Side-chain swaps in a minibinder against a cyclic-nucleotide phosphodiesterase

The starting design was a 67-residue minibinder that laid one of its strands alongside a strand of the target, a 2',3'-cyclic-nucleotide 2'-phosphodiesterase from Gammaproteobacteria. All structures and binding effects described here were predicted by computation, and none was measured.

Target sequence: MTFRNAADLYLYPNTLVVVKASGKEVKEWLECSAGQFKQIDIHSNKPQSLINWDGFRTYNFDVIDGVNYQIDVSQPARYDGECQMVNPQAERIKNLTFNGKPVDPNATFLVATNNYRAYGGKFAGTGDSHIAFASPDENRAVLAAWIGAESKRAGEIHPAADNNWRLAPIHSNTDLDIRFETSPADKAAAFIKEKGQYPMNKVAADDIGFAIYQVDLSK

Starting binder: SFDYEFDLGNLIFPVDRDDDDETIEASLSQVTDGVIFTLTLTVDPDDKVTARLTVTDPDGNVETQDL

Modelled complex:
């Protein structure tokens, strides 16, 4: 198999791109990504959907490995689904740390990501002025062929459970009924289900058989 | 359009030096289906970044590729 034939098999493979971002930009990046979740009304005991299916494209949900943080979905989203700031006083990203210390907003970080994120310029810390390294096109084809060969051995590639973030506990005097639908198309739903950090009960299935879970975010 | 995407995700590395002449090397790994992917960034004193990918298969075989 030649490099060209392998690249054709794995159409539009992502390439490795490294961006330079300040600690402030890392936080704002995660604040936009946190828009994947709806705001939970802590005063309502009615069923509430957790995933913002209509307002945020699922492929724009980013996790950043190497920092630790919580996402407080009781707060309004700071950014809309196009990463435009809509609530300047809102803060969902809590306890953002690196090596156990609060991330310094002025510190410099490198974030290894993909070409779509790095060149897109939508998220803070991304765009042409932030590029610190981009893998050559030749390495792109080799990397894609290598990853694809291992993927065929193991079958479908699924997100691994991340241990660096969680949904923050929500304190409420109301018995909250928070639900999410498990779908292969939703990275956030998959991460939440696979983490096992939250008590969950299957409460229904949708029309195509995907489970709907009630999740307990009180602790 | 892919049916499936192999995704290394987003990996963060500090740029913090004890010495201005120091070259920084930092690594972070992800595991998918028993395969370990290790990304190593090298940052020289002029902030030039290079990258190396190391892949360890479930049998323990190791391959390294400069990117």

Binder residues 10 to 15 made backbone hydrogen bonds with target D65, T108, L110 and A112, and binder I12 sat in a hydrophobic pocket lined by target V26, I64, G66, V67, F109 and V111. The binder's later strands covered target L16, V18, F133 and W146. Each trial applied one or more swaps to the baseline, meaning the best binder so far, and was compared with it.

Trial 1, N10Y, ranked about level with the baseline. In a binder loop, N10 had hydrogen-bonded to target T113 and the backbone of V63. Tyrosine bonded to target D62 instead and lay against W29, T113 and R117 in an altered pose. Gains and losses may have cancelled, and the swap was not kept.

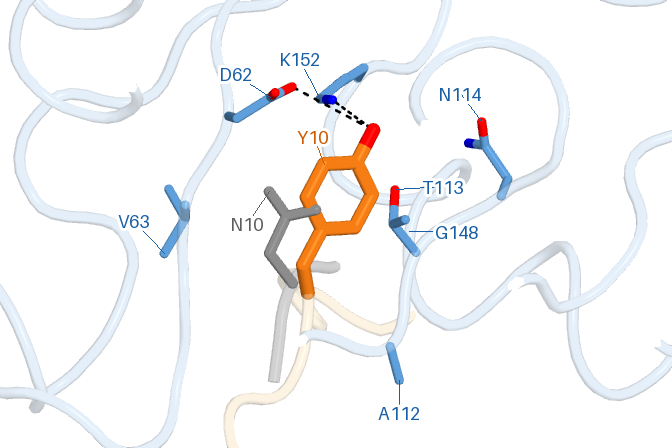
N10Y near target D62, V63 and T113, with the old side chain gray, the new one orange and target residues blue. Each close-up shows one of several predicted models, with close polar atoms joined by dashes; a bond that most other predictions lack is treated as absent in the text.

In trial 2, E5T/I12K/D57R ranked lower. Lysine at binder position 12, in the first strand, touched only target G66 and F98, giving up most of the pocket and the backbone bond to D65 as the binder moved. Binder T5 only grazed the target, and R57 made no steady contact. Placing a charge in a hydrophobic pocket was the likeliest cost, though that swap was not tested alone.

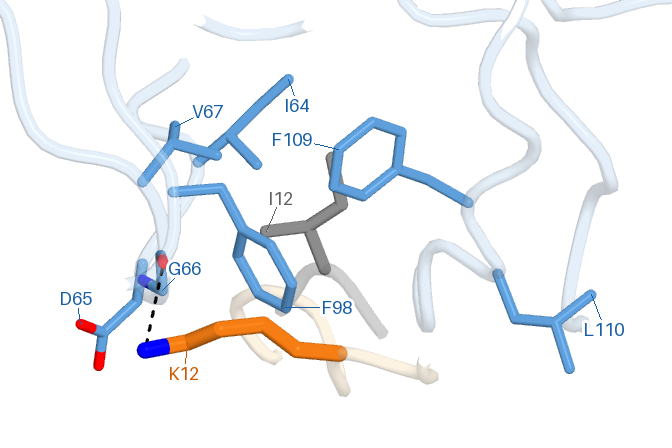
I12K among target I64, G66, V67, F98 and F109.

Trial 3 made the swap L28R, and the modelled interface improved. In the binder's second strand, leucine had rested against target D65, offering a nonpolar surface to a carboxylate. Arginine formed a salt bridge with it, which probably explains the gain. Binder I12 also picked up a contact with target F98. This design became the baseline.

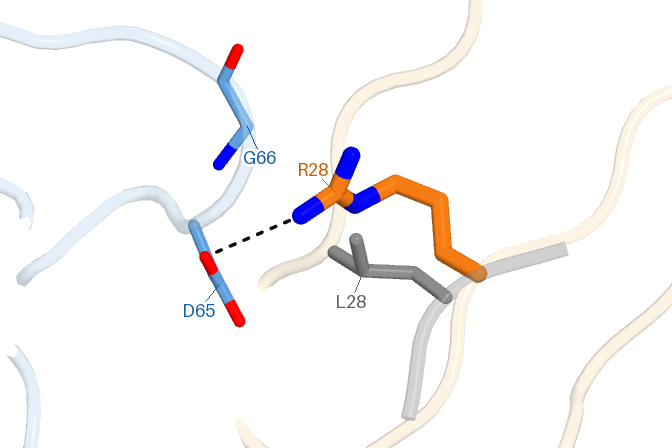
L28R beside target D65 and G66.

Trial 4, I12Y, underperformed by a wide margin in silico. Tyrosine kept the backbone bond to target D65 and still touched V26 and I64, but lost G66, V67, F98, F109 and V111. The binder settled differently, and new contacts around target W146 did not compensate. The pocket seemed poorly suited to a large ring with a polar tip.

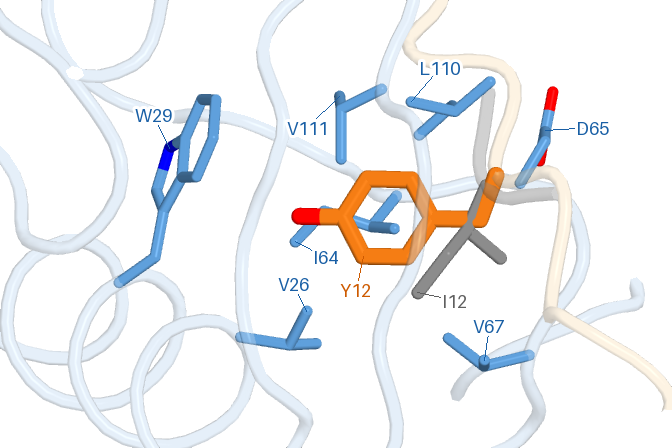
I12Y with target V26, W29, I64, V67 and V111.

With I12M/F37L/V49L in trial 5, the modelled interface deteriorated sharply. Binder M12 reached less of the pocket than isoleucine had. In the third strand, L37 lost the contact that phenylalanine had made with target W146, and in the fourth, L49 kept target L110 and F133 but lost A132. Hydrophobic contact thinned at every changed site, so this trial alone could not apportion the loss.

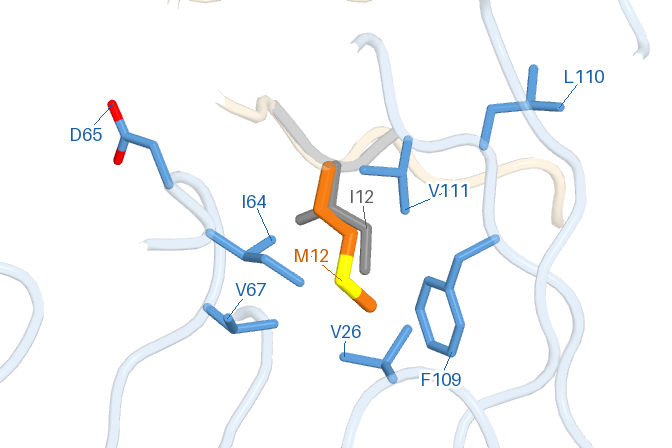
I12M with target V26, I64, V67, F109 and V111.

Trial 6, E63R, left the ranking essentially unchanged. The glutamate, in the binder's fifth strand, had no steady partner, whereas arginine lay against target W146 and formed a salt bridge with E150. These contacts looked favorable and do not explain the lack of gain. The baseline kept E63.

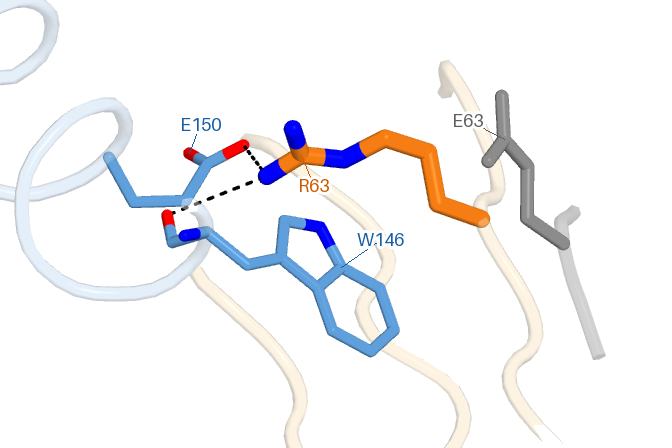
E63R next to target W146 and E150.

Trial 7 combined Y4I/I12Y/V15H and ranked lower. The binder repositioned, and residue 4 in its helix traded a hydrogen bond with target S151 for contacts with target F37, F61 and W165. Binder Y12 missed target V26 and V111, while H15 kept valine's contacts and added target F109. The drop was smaller than with I12Y alone, so the accompanying swaps may have offset part of its cost.

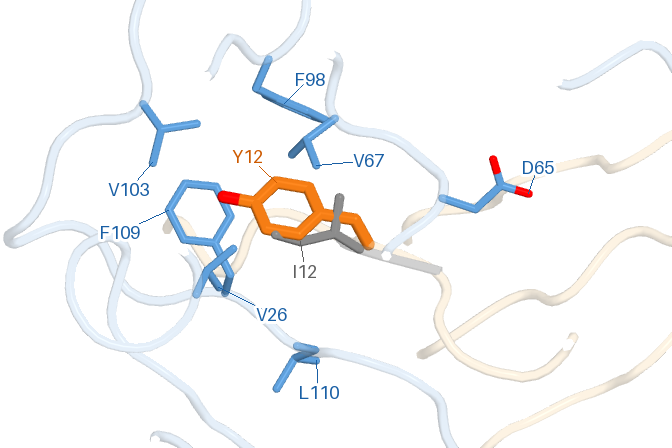
I12Y amid target V26, V67, F98 and F109.

In trial 8, D3P performed much like the baseline in silico. The aspartate, near the start of the binder's helix, had only brushed target Y10, and proline made no lasting contact. The position appeared to contribute little to the interface, and the swap was dropped.

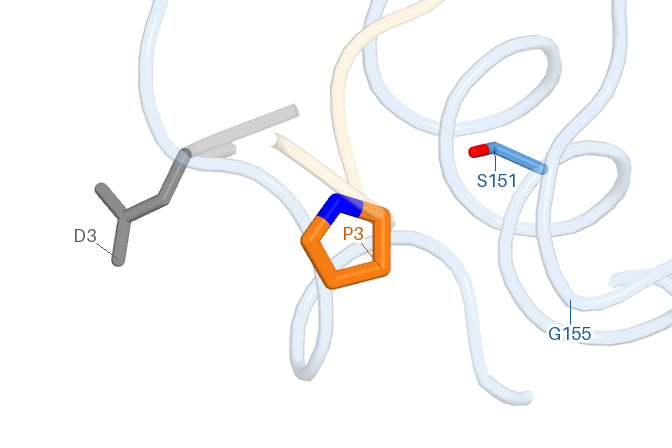
D3P near target S151 and G155, with the old binder laid onto the new pose.

The modelled interface deteriorated with F13H/V15I/F37A in trial 9. Binder H13 held the backbone bond to target L110 but lost phenylalanine's side-chain contact with it. Binder I15 added target K20, and A37 still touched target W146. As the binder moved, its N10 lost the hydrogen bond to target T113 and its I12 the backbone bond to target D65. The combination seems to have loosened the region around the first strand.

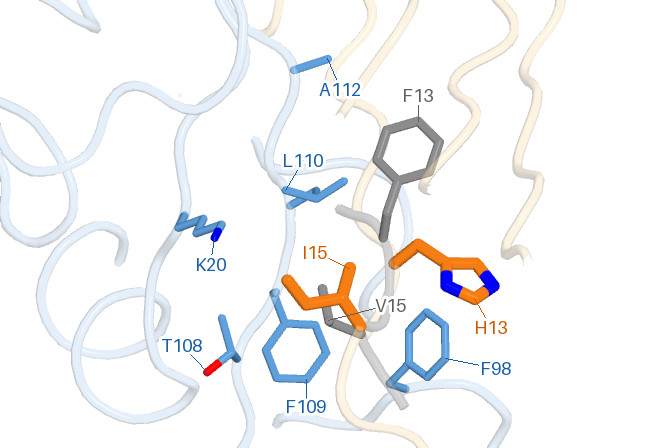
V15I and F13H alongside target K20, T108, F109 and L110.

Trial 10, Q30Y, made no appreciable difference to the ranking. Glutamine in the binder's second strand had skimmed target D65, and tyrosine lay against target A160 in a changed pose. The added contact apparently offered little, and Q30 stayed.

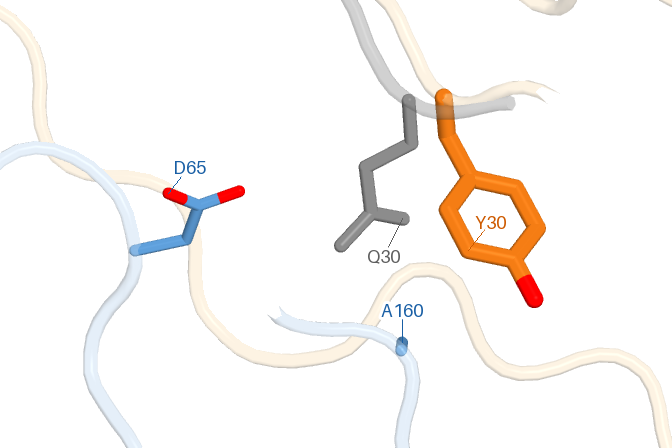
Q30Y with target D65 and A160.

Trial 11, R28P/F37I/L39S, ranked far lower. The binder could not be placed reliably on the target, so there were no new contacts to interpret. The swaps removed the arginine that paired with target D65 and replaced the side chains touching target W146 and L16. Proline also lacks the backbone NH used in strand pairing and may have disturbed the binder's sheet, but the causes could not be separated.

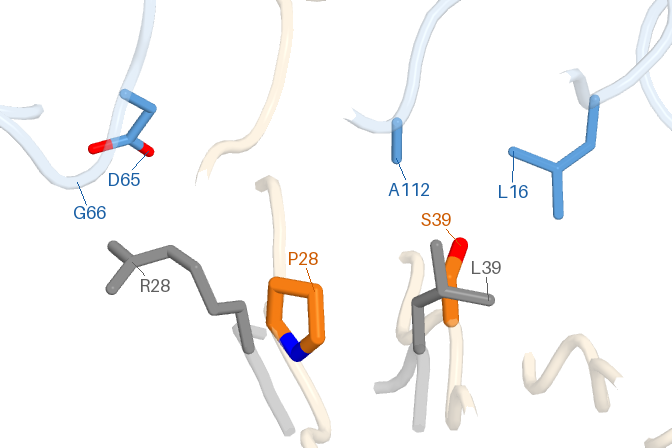
R28P and L39S with target L16, D65, G66 and A112.

In trial 12, the single swap F13R heavily underperformed in silico. Arginine retained the backbone bond to target L110 but lost the ring's contact with that leucine. The binder shifted, and its N10 and L11 lost their interactions with target D65. A flexible, charged side chain was probably a poor substitute on this nonpolar surface.

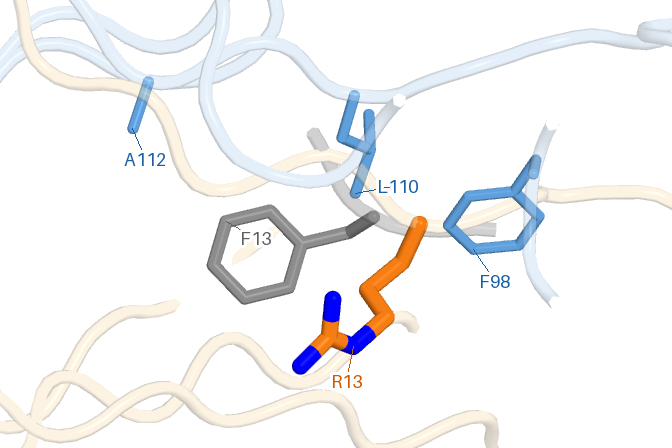
F13R near target F98, L110 and A112.

Trial 13 introduced F2Y/E5Y/L39W, which ranked lower. In the binder's helix, F2 had touched target A144, and E5 had touched target Y10 and hydrogen-bonded to N14. In the new pose both tyrosines made only glancing contact. Binder W39 kept target L16 and added L143, so the lost helix contacts are a plausible cause, although the bulk of tryptophan could also have moved the binder.

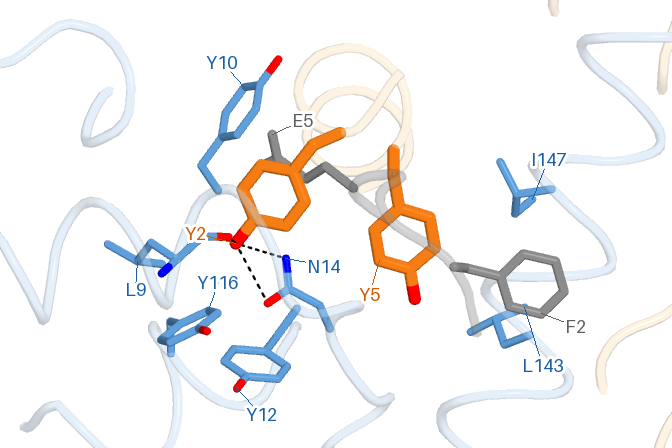
F2Y and E5Y near target L9, Y10 and N14, with the old binder laid onto the new pose.

With F13M in trial 14, the modelled interface deteriorated. Like histidine and arginine, methionine kept the backbone bond to target L110 without the side-chain contact. The pose changed, and binder I12 lost target F98, while binder D47 gained a salt bridge with target K20. Methionine cost less than arginine, suggesting that hydrophobicity helped here but that the shape of the phenyl ring mattered too.

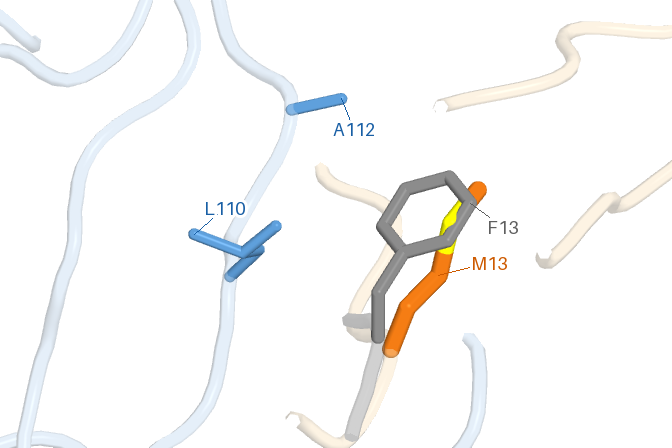
F13M beside target L110 and A112.

Trial 15, L11Q/T32R/D33N, outperformed the baseline in silico. Binder Q11 kept the backbone bond to target A112 and shed leucine's contact with D65. Binder R32 lost threonine's faint contact with target R153, while N33, in a loop, reached target I157 where aspartate had found no partner. In the adjusted pose, binder D7 gained a hydrogen bond to target N114. Removing another leucine from beside target D65 may have helped, as may the reduced negative charge, but no swap was isolated. All three joined L28R in the baseline.

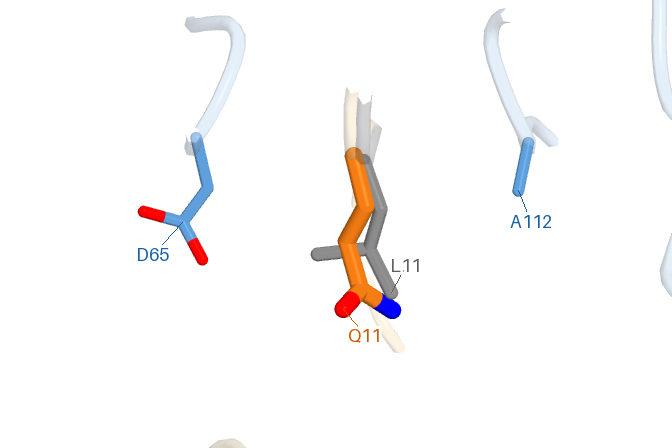
L11Q with target D65 and A112.

In trial 16, N10K/R28K/T50N ranked far lower. Binder K10 formed a salt bridge with target D62, but gave up asparagine's hydrogen bonds to T113 and V63 and came close to the positive charge of target R117. Binder K28 made only slight contact with target D65, losing arginine's salt bridge as the pose changed. Binder position 50 brushed target F133 both before and after. Either lysine, or both, could account for the drop.

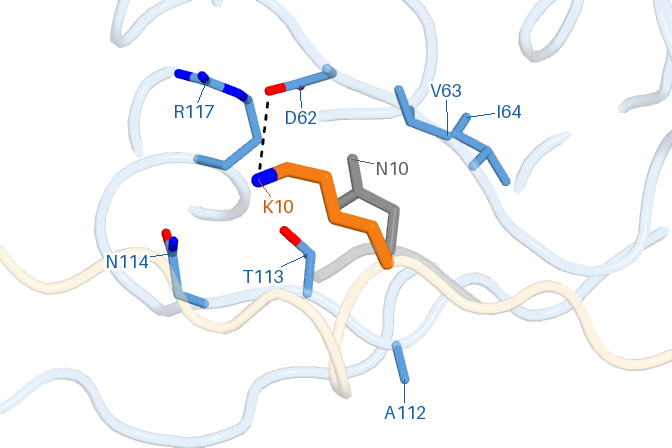
N10K among target D62, V63, T113 and R117.

Trial 17 tested I12M alone, and it ranked about even with the baseline. Methionine kept the backbone bond to target D65 and contacts with V26, V67, F98 and F109, while losing I64, G66 and V111. The pocket appeared to tolerate a flexible nonpolar chain. This suggests that the loss in trial 5 owed more to F37L, V49L or the combination, although the baseline differed then. I12 was retained.

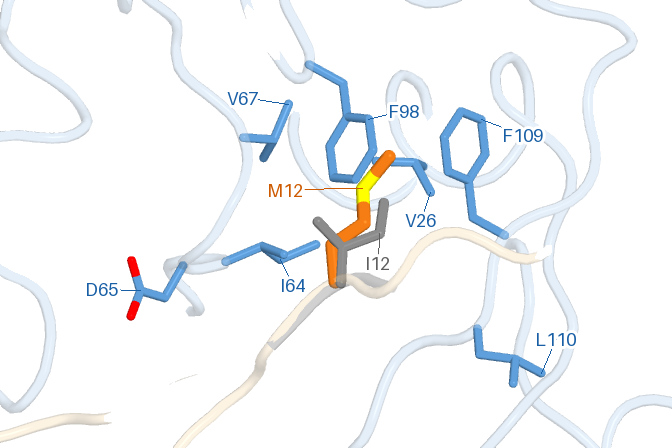
I12M surrounded by target V26, I64, V67, F98 and F109.

The best design overall came from trial 15 and carried L11Q/L28R/T32R/D33N. It ranked far higher than the starting design, and its interface was predicted with confidence.

Final binder: SFDYEFDLGNQIFPVDRDDDDETIEASRSQVRNGVIFTLTLTVDPDDKVTARLTVTDPDGNVETQDL

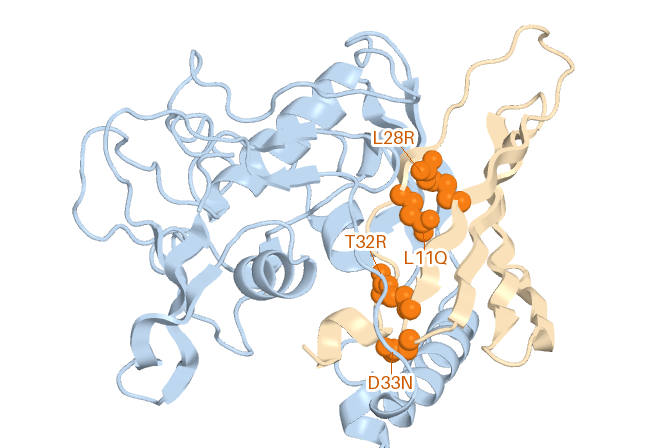
The whole final complex, with the target pale blue, the binder pale orange and side chains that differ from the start as orange spheres.

Against this target, the predictions favored a binder whose residues 10 to 13 made backbone hydrogen bonds with target D65, L110 and A112. Binder position 12 called for a nonpolar, non-aromatic side chain, isoleucine or methionine, in the pocket around target V26, V67 and F109. Position 13 did best with phenylalanine, although its side-chain contact with target L110 was absent from the final model. Position 10 suited a neutral hydrogen-bonding residue, asparagine or tyrosine. At position 28, arginine facing target D65 gave the only gain traceable to a single swap, and Q11, R32 and N33 were favored as a group.

The higher-ranking models also kept hydrophobic cover from binder F37, L39, L41 and V49 over target W146, L16, V18, L110 and F133, though those positions were never varied alone. Added contacts from binder positions 30 and 63 brought no predicted benefit. The predictions disfavored tyrosine at 12 and arginine or methionine at 13. On the weaker evidence of combined swaps, they also argued against lysine at 10, 12 or 28, proline at 28, and smaller side chains at 37 and 39.